A minibinder series against the HscB homolog

An isoleucine sits at the heart of this site, on a helix that also presents a leucine, a methionine and several charged side chains, with a phenylalanine from another helix nearby. The target is the co-chaperone protein HscB homolog from Gammaproteobacteria, and the binder is a 69-residue minibinder with three helices. Structures and binding effects alike are a prediction model's guesses, presumably sensible ones, and none has been measured.

Target sequence: MNLDGNFFELFDIPVSWQVSLKDIKNKQRSLQQQFHPDLFANCSNNEKRLAVERAAKINEAYRALSSPLSRAKHLLSIYGHDTNNENFVSSDTAFLMEQIEYREALDGLSNSPDPDHELERLRGKVELAYQELQKQFGDFLSTNHTNDALKTFSKMQFFSKLLDQVCLTEQKLEDL

Starting binder: SSLIYALVAMQARERQRWLRETLMQWYLDAIPGGEPDTRRAQVAEDVRIFERAVARAARIIAAGGDPND

Computed backbone of the complex, before any changes:
Amino acid sequence: MNLDGNFFELFDIPVSWQVSLKDIKNKQRSLQQQFHPDLFANCSNNEKRLAVERAAKINEAYRALSSPLSRAKHLLSIYGHDTNNENFVSSDTAFLMEQIEYREALDGLSNSPDPDHELERLRGKVELAYQELQKQFGDFLSTNHTNDALKTFSKMQFFSKLLDQVCLTEQKLEDL
Amino acid sequence: SSLIYALVAMQARERQRWLRETLMQWYLDAIPGGEPDTRRAQVAEDVRIFERAVARAARIIAAGGDPND
């Protein structure tokens, strides 16, 4: 296991946007069994510390590779882009207007004659748009258009938060 | 969309403050690790771009058109 490499190298899988979530889960499971801290309980304090760090790193890699947004962030980092710096090339007014409209529709859902049906309609639209952004991101990376991939990543960040709001709204409706 | 009509109807100072506050919160929520000066600059640029879109929409409405076309 390579603790000095990226998360794909830690799991011994190709650096790629396309991943098998089943394979990533199996890799996490196998590595946790092999390096579980309990296996080092009778070792020196330094060896115990390293075992805890290794276990934490395996979990971190799993979380990073398992979701589209964190996987995209990690890939951009591998290609030398600092996504924590908000140096976006330009604003997309149509995109931001669309974001306002989605959020207003969610906020006003309780005023809908059929909130559950309207919520599912909005979820479907948001999920399809997010899937399209993911496809665009993968395509831009595969064709070495990393600046366009970075712009697409920033839109994915907004949609990831929008999906969080859809889920929160669904829970609120279910608690009624 | 009715959003552009609502933006045109707002008083300019009120609209710009609302846009700034709304966009700032969204950038904070979506990109919480972002550099504060960069975020402020991006929000200011977005407000300027929105103001141009609102001005264009106001002219279309004044001429009897629909800015959503």

At the start, the binder's first helix puts L3 and I4 against target M97. Its second helix brings W18 and W26 to the central isoleucine, target I100, and W26, Y27 and A30 to target F158. Its third helix reaches target F88, S91, T93 and L96, as well as M97 and I100. Residues numbered up to 69 are the binder's throughout, and higher numbers are the target's. Each mutant is made from the best design so far, called the baseline, and is compared with it.

Mutant 1. D46→Y and F50→T together make the modelled interaction much weaker. Both positions lie on helix 3, where D46 rests against target L96 and the F50 ring covers T93, L96, M97 and I100. The mutant cannot be placed reliably on the target, so its contacts are unknown. Threonine is probably too small to cover that largely hydrophobic patch, and tyrosine may crowd its neighbours, but the two effects cannot be separated here. Neither mutation is kept.

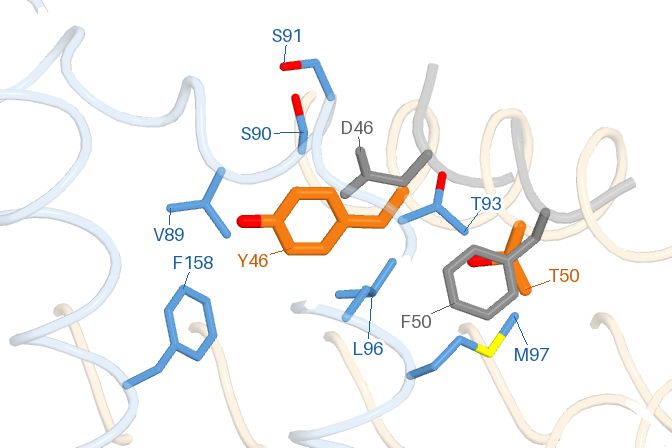
D46→Y and F50→T, with old side chains in gray, new ones in orange and target residues, including T93, L96 and M97, in blue. Only one of the repeated predictions is pictured each time, with dashes for its possible hydrogen bonds; the description keeps to bonds found in a majority of the models.

Mutant 2. With T38→N, the modelled interaction stays about the same. T38, on helix 3, only grazes target N85, E86 and N87, and the asparagine makes no lasting contact. The binder shifts on the target: L7 meets M97 and I49 meets S90, while A30 leaves Q157. An exchange of small polar residues at the rim seems to matter little, and the starting design remains the baseline.

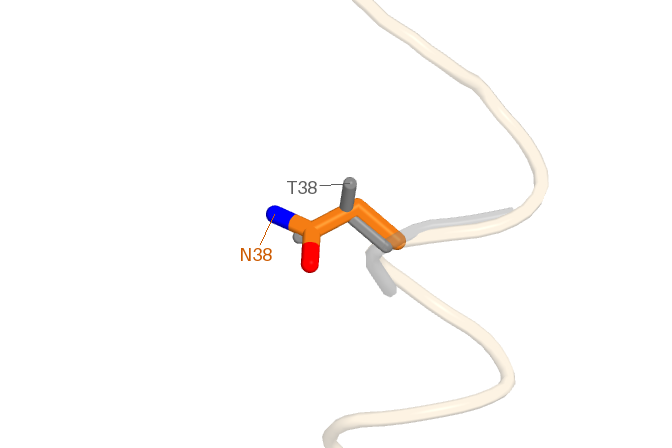
T38→N, with the old binder laid onto the new pose and no target residue near enough to draw.

Mutant 3. L3→N weakens the modelled interaction. The leucine, near the beginning of helix 1, lies against target M97, I100 and E101, and with asparagine there is no dependable binding pose. The two side chains are similar in size, but an amide needs hydrogen-bond partners that methionine and isoleucine side chains supply poorly or not at all. Lost hydrophobic contact is the likely cost, and L3 stays.

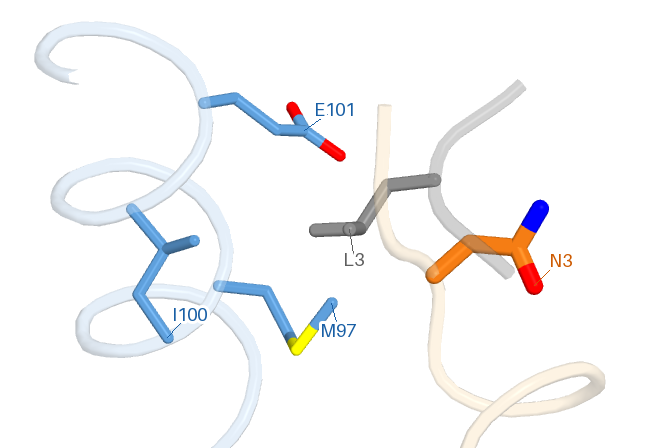
L3→N beside target M97, I100 and E101.

Mutant 4. L3→Y also gives a weaker modelled interaction. Tyrosine has ample nonpolar surface to offer leucine's partners M97 and I100, yet the mutant's placement is uncertain. Taken with the asparagine result, this suggests that shape matters as well as polarity: a long, flat ring may not settle where a compact branched chain does. The baseline is unchanged.

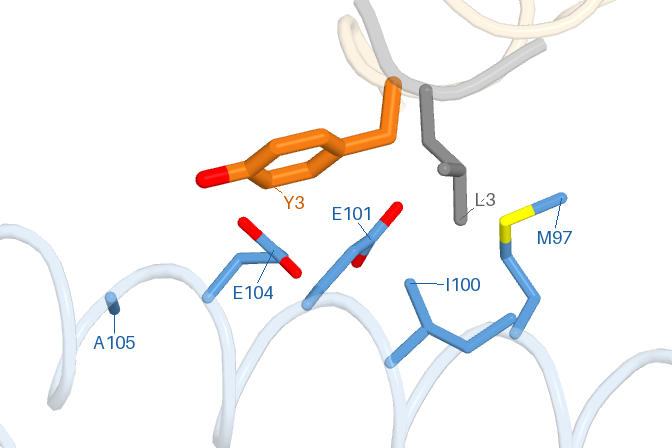
L3→Y with target M97, I100, E101, E104 and A105.

Mutant 5. After S1→N, the modelled interaction is essentially level with the baseline. The serine at the binder's N-terminus forms a hydrogen bond to target E101, whereas asparagine only brushes that glutamate. Elsewhere, binder Y27 picks up a contact with target V89. A hydrogen bond at a loose chain end competes with water and is probably worth little. The mutation is not carried forward.

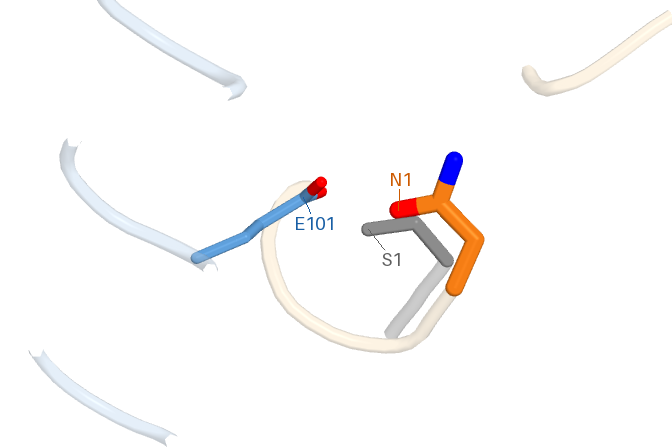
S1→N next to target E101.

Mutant 6. F50→K makes the modelled interaction far weaker. It removes the ring that spans target T93, L96, M97 and I100, and no trustworthy arrangement of the complex emerges. In the original pose, lysine would bring a charge onto a mostly nonpolar surface, where shedding water is costly. This single mutation shows that position 50 is sensitive in its own right, which makes the loss of F50 a plausible contributor in mutant 1. The phenylalanine is retained.

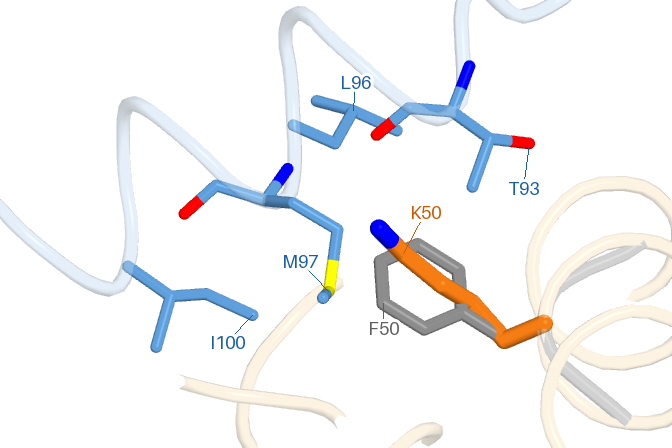
F50→K, with the mutant laid onto the earlier design's pose, among target T93, L96, M97 and I100.

Mutant 7. With L3→F and A30→G combined, the modelled interaction gets weaker. In the baseline, L3 touches target M97, I100 and E101, while A30, at the end of helix 2, touches Q157 and F158. The mutant's pose is too uncertain to read. Phenylalanine may share tyrosine's shape problem at position 3, and glycine both removes a methyl group and tends to loosen a helix. Either or both could be responsible, and both are dropped.

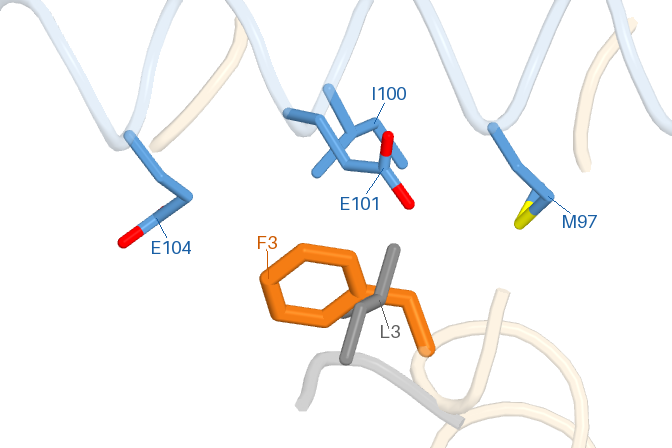
L3→F with target M97, I100, E101 and E104.

Mutant 8. I31→G leaves the modelled interaction weaker. I31 lies in the loop after helix 2 and leans on target F88 and Q157, while the glycine version finds no well-defined position. Removing the side chain takes away that packing and frees the backbone, so the loop may also become less ordered. The baseline keeps its isoleucine.

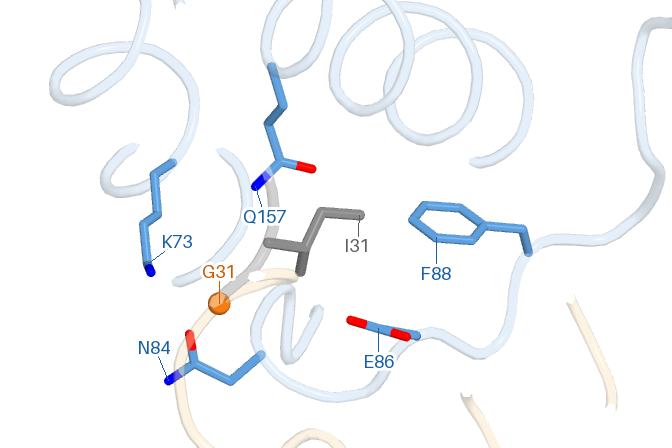
I31→G, with the mutant laid onto the earlier design's pose, near target N84, E86, F88 and Q157.

Mutant 9. A30→M with E35→D brings no appreciable change in the modelled interaction. Methionine meets the same target residues as alanine, Q157 and F158. In the binder's loop, a glancing contact between E35 and target N84 gives way to an equally light one between D35 and E86. Binder L7 replaces I4 against target M97, and I31 loses Q157. Position 30 appears to have room for a longer side chain, but the pair shows no net benefit and is not kept.

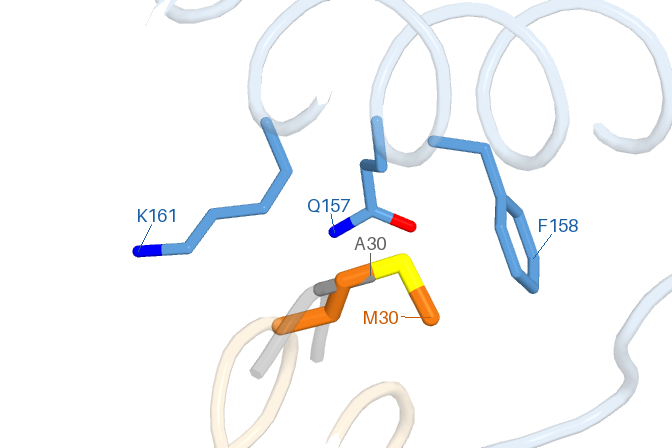
A30→M beside target Q157, F158 and K161.

Mutant 10. Under D46→L, the modelled interaction holds roughly steady. Leucine might seem a natural partner for target L96, but it only skims that residue, which the aspartate sits against. Other contacts rearrange: the L3 backbone forms a hydrogen bond to target E101, L23 reaches I100, and W26 moves from I100 to L96. Meanwhile Y27 loses target F158 and A30 loses Q157. The gains and losses may cancel, and D46 stays.

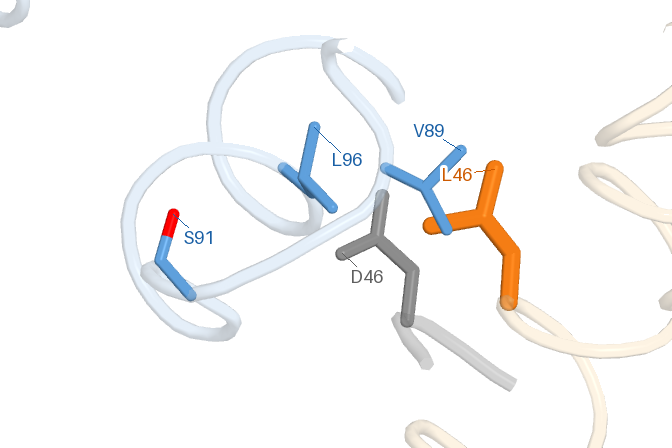
D46→L with target V89, S91 and L96.

Mutant 11. A6→R and Q42→I together make the modelled interaction stronger. A6, on helix 1, has no consistent contact with the target, whereas the long, positively charged arginine reaches E104 and forms a salt bridge. On helix 3, Q42 lies against target F88, and its replacement lies against E86 and N87 instead. An added charge pair beside the hydrophobic patch and a different fit at the other end of the site could each help, but no mutant separates them. Both mutations enter the baseline.

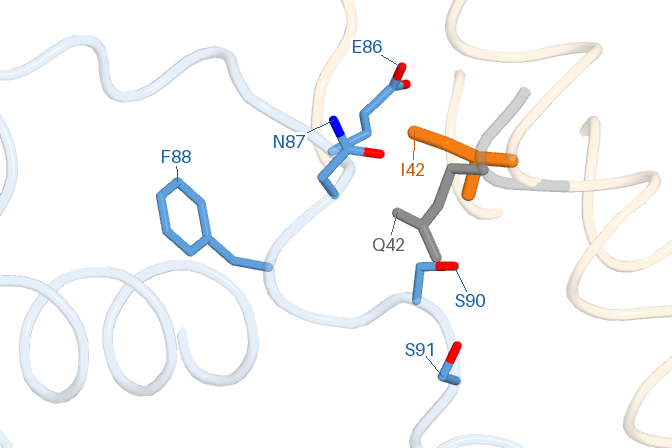
Q42→I with target E86, N87, F88, S90 and S91.

Mutant 12. L19→E sharply weakens the modelled interaction. L19, on helix 2, makes only marginal contact with target I100, and the glutamate mutant has no reliable pose, so the contacts alone do not explain a loss this large. A charge may be poorly tolerated so near the hydrophobic patch, or the leucine may help hold the binder's own helices together. L19 is retained.

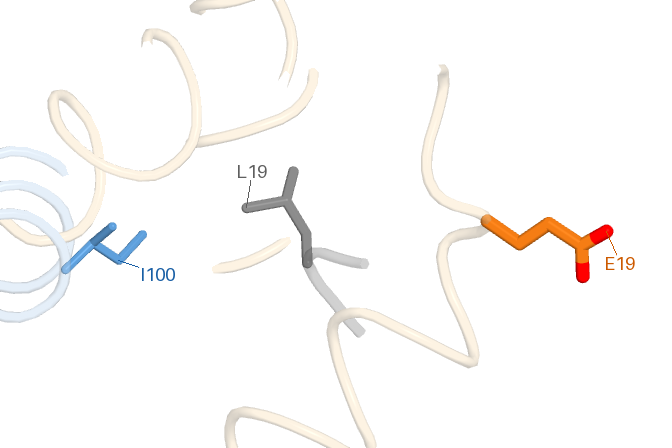
L19→E near target I100, with the mutant laid onto the earlier design's pose.

Mutant 13. With Y27→F, the modelled interaction becomes much weaker. In the current baseline this helix 2 tyrosine nestles against target E86, V89 and F158, and with phenylalanine the binder's placement becomes doubtful. Only the hydroxyl group is removed. No hydrogen bond from it to the target is evident, so the reason is unclear, though it may suit the polar surroundings of E86 or support the binder's fold. Y27 stays.

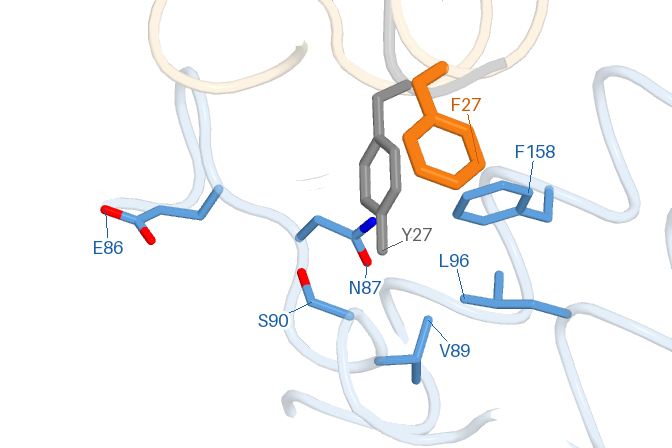
Y27→F among target E86, N87, V89, S90, L96 and F158.

Mutant 14. I49→N makes the modelled interaction much stronger. The isoleucine, on helix 3, is only in faint contact with target S91 and T93, while asparagine forms a hydrogen bond to the backbone of S90. This stretch of the target is rich in small polar residues, and an amide probably suits it better than a hydrophobic side chain with little to cover. N49 joins R6 and I42 in the baseline.

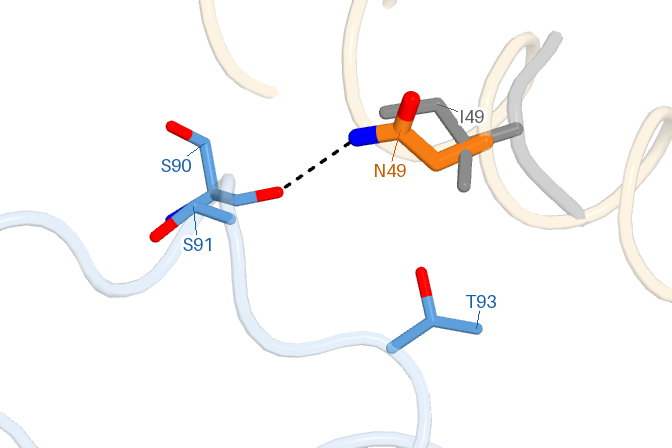
I49→N beside target S90, S91 and T93.

Mutant 15. I31→R leaves the modelled interaction about where it is. In this baseline, the loop isoleucine rests on target N84 and Q157. Arginine keeps the packing on Q157 and adds hydrogen bonds to S154, Q157 and the backbone of E86. Binder W26 also gains target L96, while A30 loses F158. The new bonds may only repay the cost of ordering a flexible, charged side chain and stripping water from it. Unlike glycine, arginine is tolerated here, but it is not carried forward.

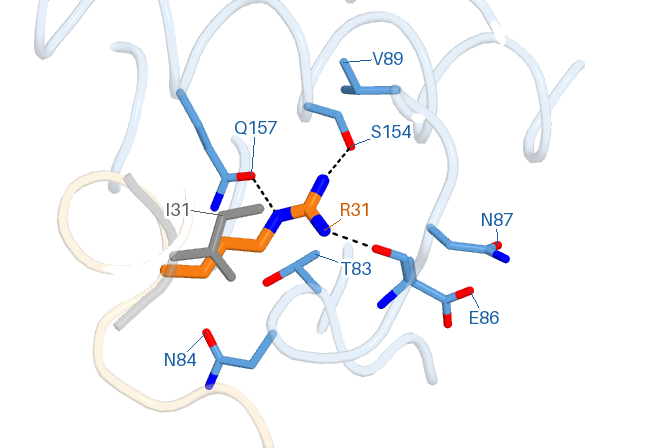
I31→R with target residues including N84, E86, S154 and Q157.

Mutant 16. W26→L strengthens the modelled interaction. The tryptophan on helix 2 contacts target Q99, I100, R103 and F158, and leucine keeps all of these except I100. Around it, binder T22 meets I100 as W18 leaves it, I4 gains M97, and D29 forms a salt bridge with R103. The smaller side chain may let helix 2 settle more favorably, so the gain could come largely through its neighbours. L26 is adopted into the baseline.

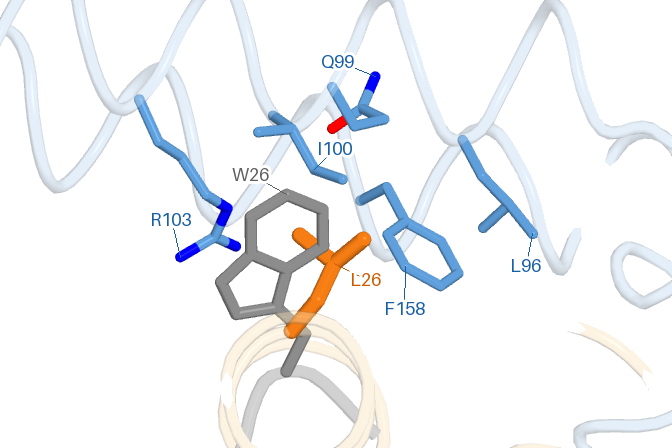
W26→L among target L96, Q99, I100, R103 and F158.

The best design of the series is mutant 16, which carries A6→R, W26→L, Q42→I and I49→N. Its modelled interaction is much stronger than that of the starting design, and its interface is predicted with confidence.

Final binder: SSLIYRLVAMQARERQRWLRETLMQLYLDAIPGGEPDTRRAIVAEDVRNFERAVARAARIIAAGGDPND

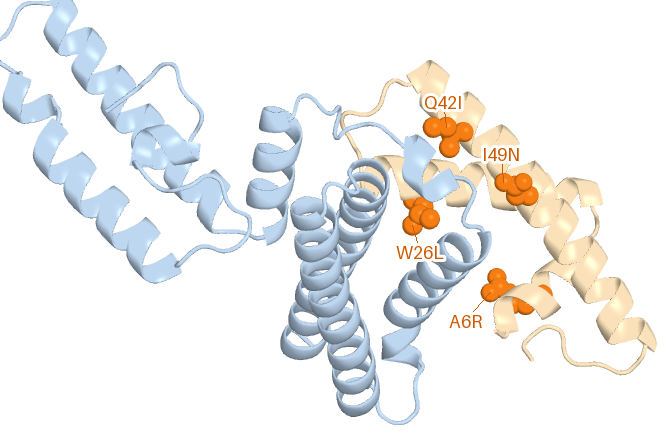
The final complex, with the target in pale blue, the binder in pale orange and the side chains that differ from the start as orange spheres.

The predictions favor a binder that covers target L96, M97, I100 and F158 with nonpolar side chains of suitable shape. Binder F50 and L3 carry the contact around M97 and I100, while L26, Y27, A30 and I31 gather around F158. Leucine is preferred to tryptophan at position 26, and tyrosine is strongly preferred to phenylalanine at 27. Position 31 appears to need a substantial side chain, with isoleucine and arginine serving about equally.

At the rim, the predictions favor matching the target's polar groups. The clearest case is asparagine at binder position 49, although its hydrogen bond to target S90 is not among the final model's steady contacts. That model pairs binder R6 with target E104, D29 with R103 and R39 with E86, but none of these salt bridges is tested alone, and R6 is supported only together with I42. The mutations tried at 1 and 38, D46→L and the pairing of A30→M with E35→D make little predicted difference. The changes to avoid are lysine at 50, glutamate at 19, asparagine or tyrosine at 3, glycine at 31 and loss of the Y27 hydroxyl.